# Exploring a minibinder for the Lon N-terminal domain

The target is the N-terminal domain of Lon protease 4 from Sorangium cellulosum. Its binding site spans strands rich in leucine and valine, bordered by loops that offer backbone hydrogen bonds and by a few charged side chains.

Target sequence: FPLLPLRTGVLFPGTVLTLPVGRPRSVALLNAVHAGDVIGVIAQRDPKREDPRREDLHDIGTFARVVDISRVSNGYRLVIEGLDRFALSALVETEPTWRAEGTLAPEFLGDAEEARLLAASLRERAREVGPKTGTNLAEIAATSRAEPGVFADQVAGALGLPTEKEMEVLSELRVVPRLQRVAGLLAEAS

Starting binder, 83 residues: MLKIVIISPSRDPDFEERLKKKLPDYEIKVYEIDEEDLEEQLRKILSLPGPAYIIALGGEDFEERIKKTPRSPGIKVKVYPWQ

The two are predicted to dock like this:
């Protein structure tokens, strides 16, 4: 599948991200991409790496639906919506564009009642804190019908965290620990 | 409604309306800025009443300009470099 490495930022399932794309290989990738298409999105370990190899990429990425793609003076303005997580296996045909092999990375619900209770607690905290931040936390708390794992992802995506902290959430495939981590991050942000 | 607030150095007068159609559950506001008067335009946008979470699209110089610009209380900006 087509792969878009990100210098900074993480795309979470069930979230929307808007990005400027201007590196030559990233632009070359997007020349063949249209709205409605699905691409893989993955964070780099070092934001300064211009031409990342497999070891320069994280192990977990997110499949993205292209919501909007438009040409701008220095490349593209890209709007994407997060779908499922994938585990990156290999980079394939790295010239002129990044292409990848990988598998869906399923999440593990574990104790479903514990996950539901943690998600309900996180929703209440997001409702309380959200109006003070200007972020989507209050709206997510009010309107999201996501399962507990994606709900954690939606909250994490609204916190504006550094890439390293976002990757700690994205790479946690176990739903209960993910919810606990996001609750901690929300408490630190409040 | 979920909110998306964008500062973009590129002009596309149809962008905001196009996003509103494609993302009907979102409240979308786009501030398109010129390279001329960049500091004044940023000052005006970041002086709007908070709280707000703003996504800024741009390169390294843009990030430094945003960091140095005073802002209203509760304004948080995340800057994305060229990917």
């Amino acid at each position: 599948f087509p792969l878009l490495p990100l210098r900074t930022g993480v795309l979470f399932p069930g979230t929307v991200l808007t990005l400027p794309v201007g590196r030559p290989r990233s632009v070359a990738l997007l020349n063949a991409v249209h709205a409605g298409d699905v691409i893989g999105v993955i964070a780099q370990r070092d934001p300064k790496r211009e031409d990342p190899r497999r070891e320069d990429l994280h192990d977990i990425g997110t499949f993205a639906r292209v919501v909007d793609i438009s040409r701008v003076s220095n490349g593209y303005r890209l709007v994407i919506e997060g779908l499922d997580r994938f585990a990156l296996s290999a980079l394939v045909e790295t010239e002129p564009t990044w292409r990848a092999e990988g598998t869906l990375a399923p999440e593990f619900l574990g104790d479903a009642e514990e996950a539901r209770l943690l998600a309900a607690s996180l929703r209440e905290r997001a409702r309380e804190v959200g109006p003070k931040t200007g972020t989507n936390l209050a709206e997510i708390a009010a309107t999201s019908r996501a399962e507990p794992g994606v709900f954690a992802d939606q909250v994490a995506g609204a916190l504006g965290l550094p890439t390293e902290k976002e990757m700690e959430v994205l790479s946690e495939l176990r739903v209960v620990p993910r919810l606990q981590r996001v609750a901690g991050l929300l408490a630190e942000a409040s | 409604m979920l909110k998306i607030v964008i500062i973009s150095p590129s002009r596309d007068p149809d962008f905001e309306e196009r996003l509103k159609k494609k993302l009907p559950d979102y409240e979308i506001k786009v501030y398109e800025i010129d390279e001329e008067d960049l500091e004044e335009q940023l000052r005006k946008i970041l002086s709007l009443p908070g709280p707000a979470y703003i996504i800024a699209l741009g390169g390294e110089d843009f990030e430094e300009r945003i960091k140095k610009t005073p802002r209203s209380p509760g304004i948080k900006v995340k800057v994305y470099p060229w990917q």

The structures and binding effects described here, however plausible, are computed rather than measured. Each mutant is made from the incumbent, the best design so far, and its replacements carry forward only if it improves on that design. Target residues are labelled as such; all others belong to the binder.

## 1. L19P and E32R

Leu19, in the first helix, rests on target Asp68 and Val79, while Glu32 grazes target Arg77. Had the binder received L19P and E32R, would it hold on more firmly? No, it is predicted to hold less firmly. Neither new residue keeps a steady contact, and the binder shifts, perhaps because proline distorts the helix.

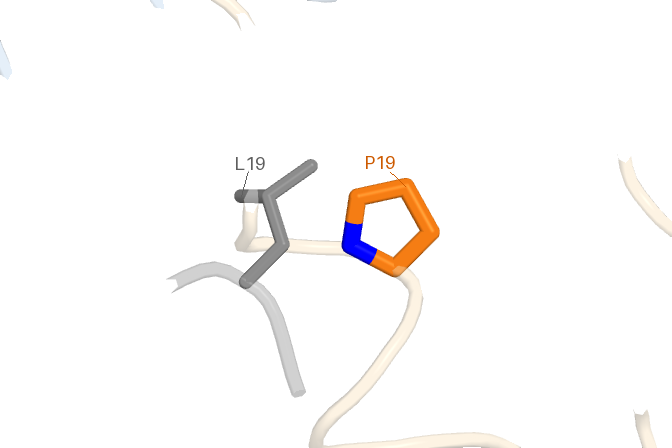
L19P, with the old binder laid onto the new pose, the old side chain gray and the new orange; target residues, blue elsewhere, are too distant to draw. Here and below, any dashes link polar atoms that lie close in one sampled model; the discussion ignores those that don't recur across predictions.

## 2. E32K and P81L

Pro81, in the binder's tail, lies against target Thr8, and Glu32 skims target Arg77. If the binder carried E32K and P81L, would binding strengthen? No, predicted binding weakens sharply. No reliable bound arrangement emerges, so contacts cannot explain the loss, though proline's rigidity may help shape the tail.

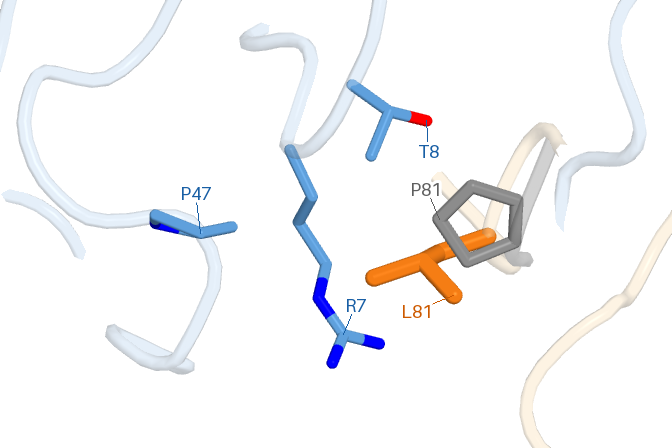
P81L beside target Arg7, Thr8 and Pro47.

## 3. F15L and A52V

Phe15, in the first helix, covers target Arg77 and Val79; Ala52 brushes target Thr133 and Gly134. Is the F15L and A52V mutant a weaker or stronger partner? Weaker, the prediction suggests. Leu15 reaches target Arg77 but not Val79, and Val52 only grazes target Gly134. An aromatic ring may span this patch better than leucine does.

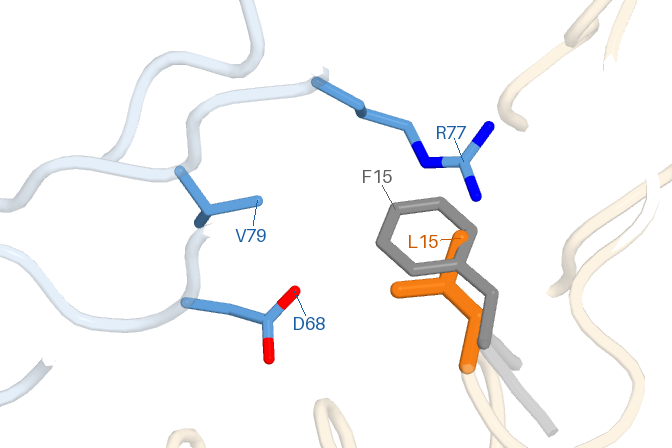
F15L beside target Asp68, Arg77 and Val79.

## 4. I6N and Y53L

Ile6, in the first strand, touches target Thr18, and Tyr53, in the third, meets target Thr135 and Gly160. What would you expect from I6N and Y53L? Expect stronger binding, probably; this mutant becomes the incumbent. Asn6 now lies against target Arg77, while Leu53 keeps tyrosine's partners. A polar amide may suit the arginine's surroundings, but neither replacement is tested alone.

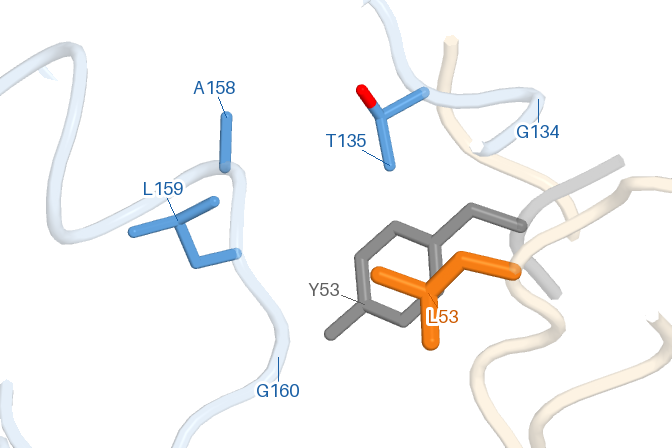
Y53L beside target Gly134, Thr135 and Gly160.

## 5. F15L and K78E

Lys78, in the fourth strand, touches target Gly160, hydrogen-bonds to the backbone of target Leu161 and forms a salt bridge with target Glu166. Phe15 covers target Arg77 and Val79. Had F15L and K78E been made, would the grip be firmer? No, the modelled grip is far looser, with no dependable placement. F15L appeared in a milder loss earlier, so placing a negative charge near target Glu166 probably adds harm.

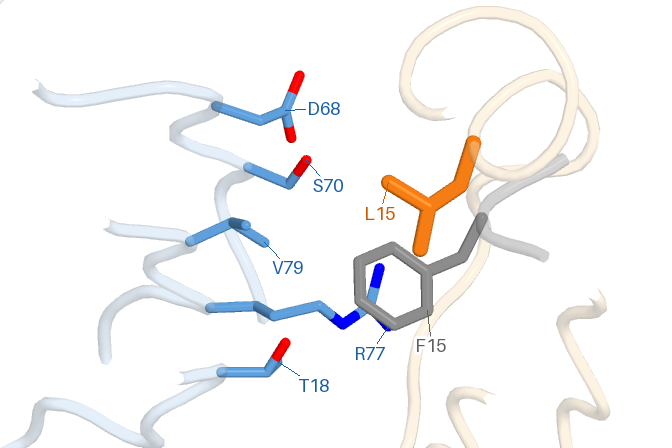
F15L among target Thr18, Asp68, Ser70, Arg77 and Val79.

## 6. P81D and W82F

In the tail, Pro81 touches target Arg7 and Thr8, and Trp82 spreads across target Pro20, Val21, Gly22, Val72 and Asn74. With P81D and W82F, would binding get stronger? No, it is predicted to weaken. Asp81 gains a salt bridge with target Arg7, but Phe82 reaches only target Pro20 and Gly22. The charge pair apparently cannot repay the loss of the larger ring or of proline's stiffness.

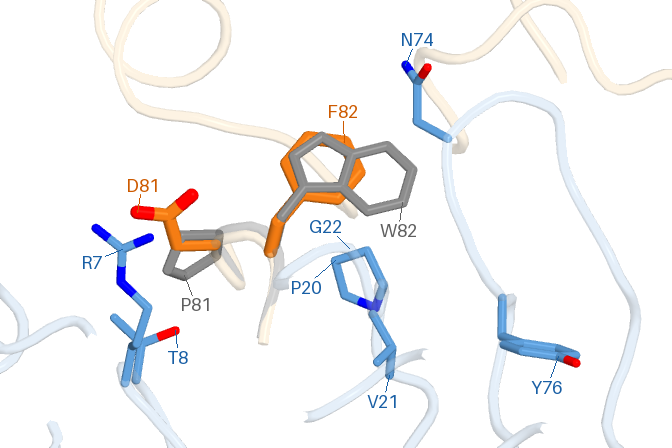
W82F and P81D beside target Arg7, Thr8, Pro20 and Gly22.

## 7. A52M and L53Y

Ala52 skims target Thr133 and Gly134, and Leu53 rests on target Thr135 and Gly160. Do A52M and L53Y make a weaker or stronger partner? Stronger, by prediction, and both join Asn6 in the new incumbent. The restored Tyr53 makes a backbone hydrogen bond with target Gly134, which Met52 hardly touches, and Asp12 recovers a salt bridge to target Arg77 lost in mutant 4. The strand may sit better, and tyrosine's return hints that Leu53 was not essential to the earlier gain.

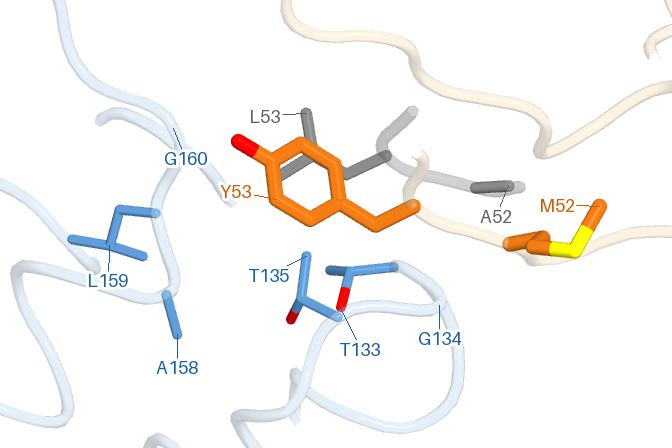
L53Y and A52M beside target Thr133, Gly134, Thr135 and Gly160.

## 8. K22H and Q83V

Lys22, in the first helix, bonds to the backbone of target Val67 and pairs with target Asp68. The side chain of the terminal Gln83 hydrogen-bonds to the backbone of target Arg7 and Thr8. What should K22H and Q83V do? Expect much weaker binding. His22 merely touches target Val67, and Val83 keeps its main-chain bonds but cannot supply glutamine's side-chain ones. Lost polar contacts at either site could be responsible.

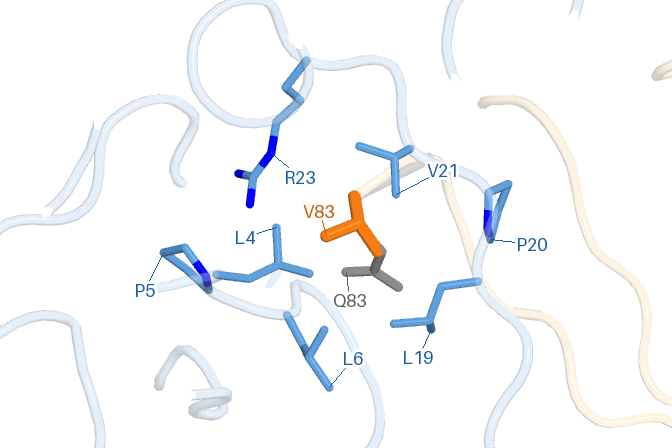
Q83V among target Leu4, Leu6, Leu19 and Val21.

## 9. K3Q and K78Y

Lys3 bonds through its backbone to target Asn136, while Lys78 engages target Gly160, Leu161 and Glu166. Had the binder received K3Q and K78Y, would it hold more firmly? No, far less firmly, according to the prediction. Gln3 preserves the backbone bond, but Tyr78 loses lysine's partners and only brushes target Thr8 and Gly9, making position 78 the likelier cause.

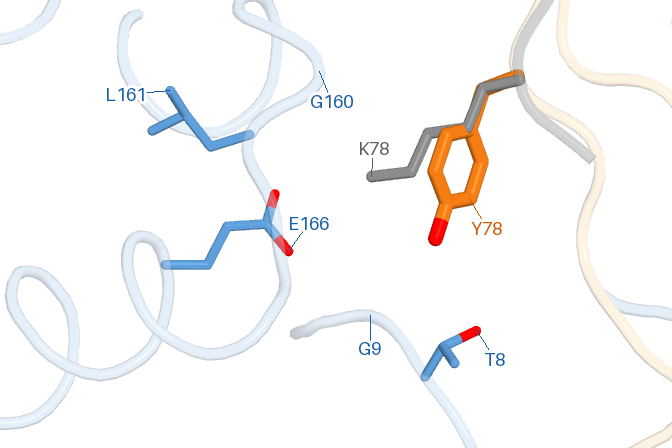
K78Y with target Thr8, Gly9, Gly160, Leu161 and Glu166.

## 10. F15W and Y80I

Phe15 contacts target Asp68, Arg77 and Val79; Tyr80, in the fourth strand, covers target Leu17, Leu19 and Pro20. If the binder carried F15W and Y80I, would binding strengthen? No, computed binding falls steeply. Trp15 finds no lasting contact, and Ile80 retains only target Pro20. Tryptophan may be too bulky for its patch, and isoleucine too short for the other.

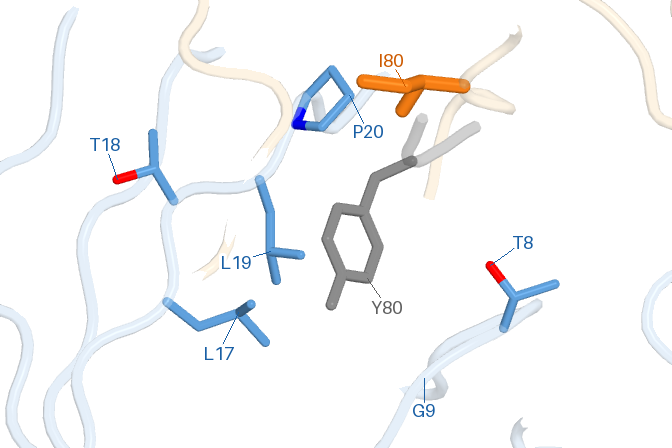
Y80I beside target Leu17, Leu19 and Pro20.

## 11. E32Q and Q83S

Glu32 grazes target Arg77. Gln83 nestles against target Leu6, Leu19 and Val21 while bonding to target Arg7 and Thr8. Is the E32Q and Q83S mutant a weaker or stronger partner? Weaker, as modelled. Gln32 stays peripheral, and Ser83 keeps target Leu6, Arg7 and its main-chain bonds but loses the rest. Serine is polar, yet probably too short to fill this site.

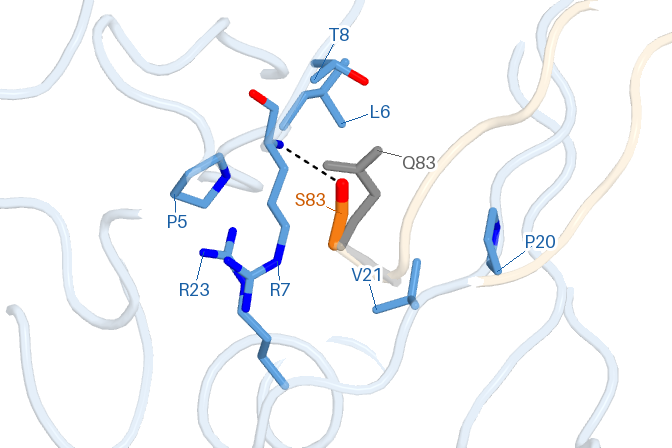
Q83S among target Leu6, Arg7, Thr8 and Val21.

## 12. K3L and Y26F

The backbone of Lys3 bonds to target Asn136, and Tyr26, in the second strand, leans on target Val16. What would you expect from K3L and Y26F? Expect far weaker binding. Neither new residue holds a steady contact, and Leu2 loses target Asn136 and Glu139. This edge of the binder seems to loosen, though either replacement could be the cause.

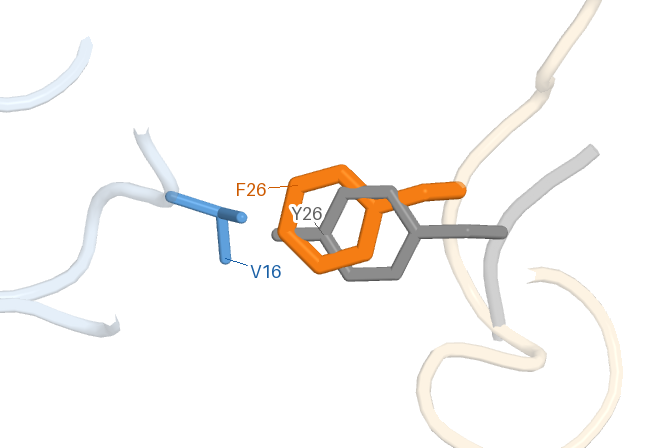
Y26F beside target Val16.

## 13. R18K and L57V

Arg18, in the first helix, pairs with target Asp68, and the loop residue Leu57 sits against target Thr18, Leu19, Pro20 and Arg77. Had R18K and L57V been made, would the hold be firmer? No, the predicted hold is much weaker, and the binder's position becomes uncertain. Both replacements keep their chemical class but shorten the side chain, so reach may matter.

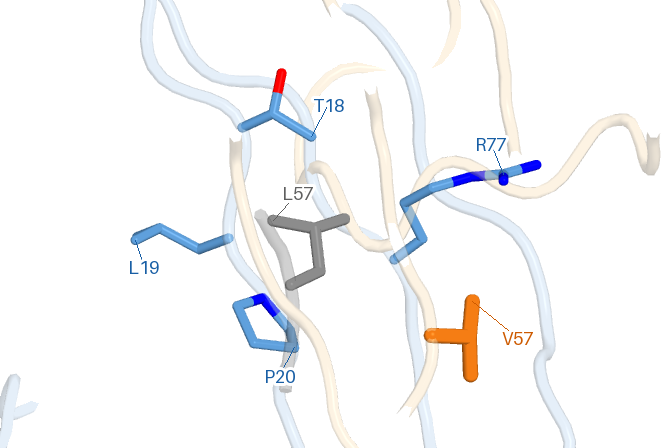
L57V laid onto the earlier design's pose, with target Thr18, Leu19, Pro20 and Arg77.

## 14. K22F and W82F

Lys22 engages target Val67 and Asp68, and Trp82 stretches from target Pro20 across to target Val72. With K22F and W82F, would binding get stronger? No, it is computed to weaken instead. Phe22 touches target Val16, Val67 and Glu81 but forfeits lysine's polar bonds, while Phe82 misses target Val72. Both mutants containing W82F lose that contact, suggesting that the larger ring is useful.

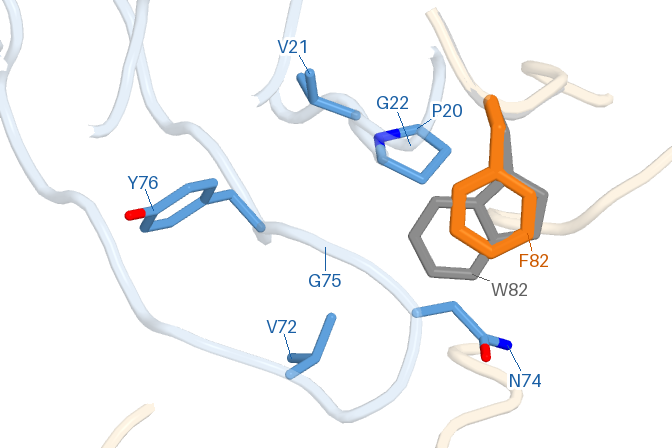
W82F among target Pro20, Val21, Gly22, Val72 and Asn74.

## 15. I33V and E39D

Neither Ile33, in a loop, nor Glu39, in the second helix, consistently touches the target. Do I33V and E39D make a weaker or stronger partner? Stronger, the prediction says, and this mutant becomes the incumbent. Both new residues remain off the interface. Elsewhere, Glu60 gains a salt bridge with target Arg7, while Lys78 loses its bridge to target Glu166. A subtle adjustment of the fold is possible, but the contacts give no direct explanation.

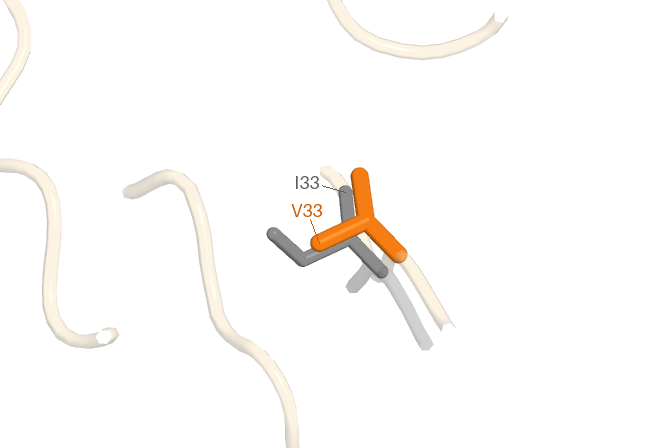
I33V, with no target residue near enough to draw.

## 16. S8L and Y53S

Ser8, in the first strand, hydrogen-bonds to target Arg77, and Tyr53 lies on target Thr135 and Gly160. What would follow from S8L and Y53S? Expect much weaker binding. Leu8 has no stable partner, and Ser53 makes only a backbone bond with target Gly134. The lost hydrogen bond and the lost bulk may both contribute.

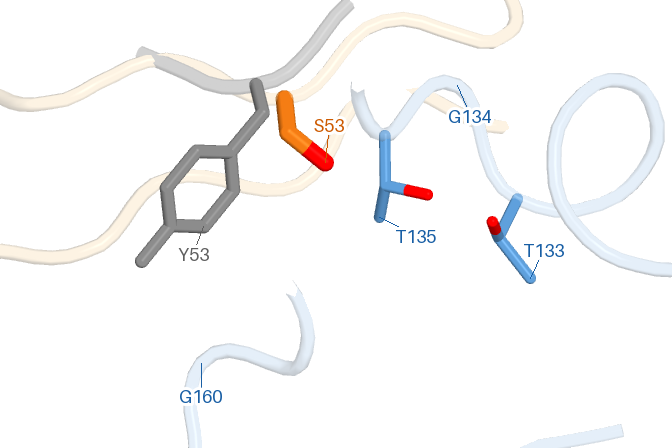
Y53S beside target Thr133, Gly134, Thr135 and Gly160.

## 17. F15L and W82S

Phe15 rests on target Arg77 and Val79, and Trp82 covers the patch around target Pro20 and Val72. Had the binder received F15L and W82S, would it cling more firmly? No, it is predicted to cling far less firmly. Leu15 again misses target Val79, and Ser82 hydrogen-bonds to target Arg7 and Gly22 but supplies none of tryptophan's packing. The loss exceeds those with Phe82, consistent with a need for a broad ring, although F15L may share the blame.

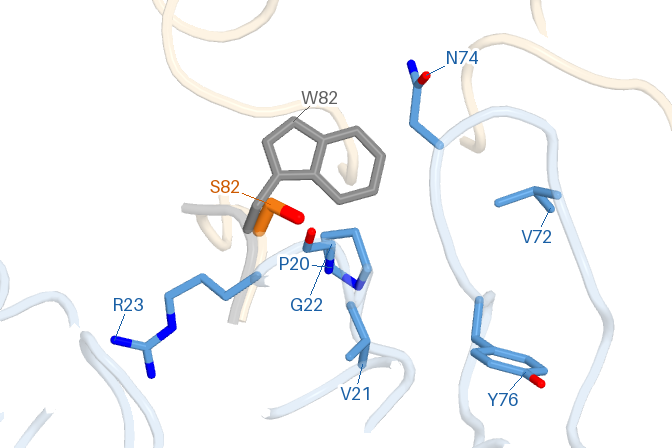
W82S among target Pro20, Val21, Gly22, Val72 and Asn74.

## 18. L19F and Y80F

Leu19 touches target Val79, and Tyr80 meets target Thr8, Gly9, Leu17, Leu19 and Pro20. If the binder carried L19F and Y80F, would binding strengthen? No, predicted binding stays about the same, and the incumbent remains. Phe19 keeps target Val79, and Phe80 keeps target Thr8, Leu19 and Pro20. The ring at position 80 seems to matter more than its hydroxyl.

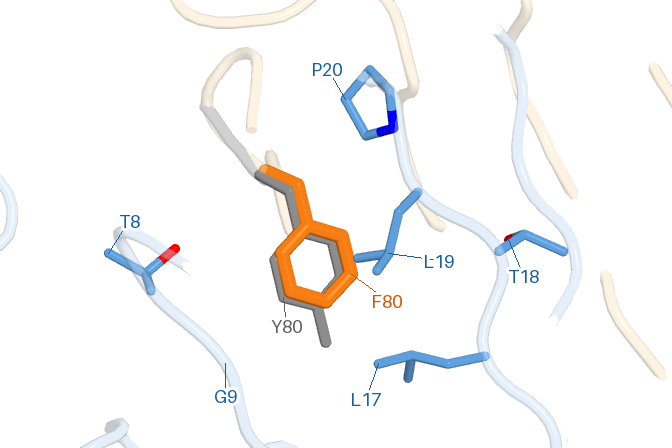
Y80F beside target Thr8, Gly9, Leu17, Leu19 and Pro20.

## The resulting design and its lessons

The best design is mutant 15, predicted to bind far better than the start. It carries I6N, I33V, E39D and A52M, with position 53 back at tyrosine.

Final binder: MLKIVNISPSRDPDFEERLKKKLPDYEIKVYEVDEEDLDEQLRKILSLPGPMYIIALGGEDFEERIKKTPRSPGIKVKVYPWQ

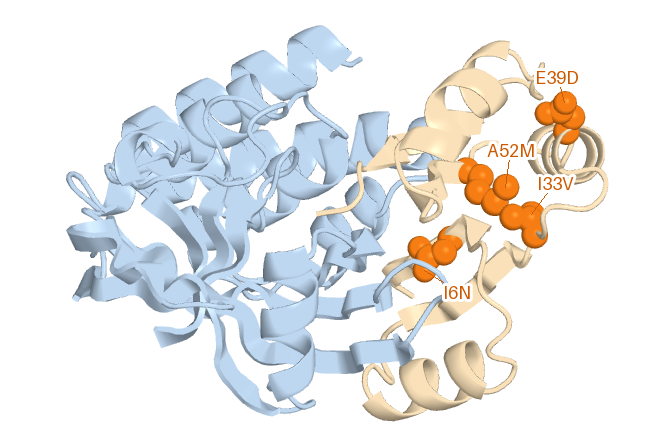
The whole final complex, with the target pale blue, the binder pale orange and side chains that differ from the start as orange spheres.

Because replacements came in pairs, lessons about single positions are inferences. None of the retained replacements makes a substantial target contact in the final complex, so the predictions seem to favor preserving the main contacts while adjusting the residues around them.

At the binder's C-terminal end, they favor an aromatic ring at 80, proline at 81, tryptophan at 82 and glutamine at 83, which together cover the surface around target Pro20 and bond to the nearby backbone. Facing target Asp68, Arg77 and Val79, they favor phenylalanine at 15, arginine at 18, leucine or phenylalanine at 19, lysine at 22 and a small hydrogen-bonding residue at 8. Near target Gly160, they favor a bulky residue at 53 and lysine at 78. Lys3, Tyr26 and Leu57 also appear worth keeping.

The predictions argue against proline in the first helix, an acidic or aromatic residue at 78, a larger or smaller side chain at 15, and shorter side chains at 57, 82 or 83.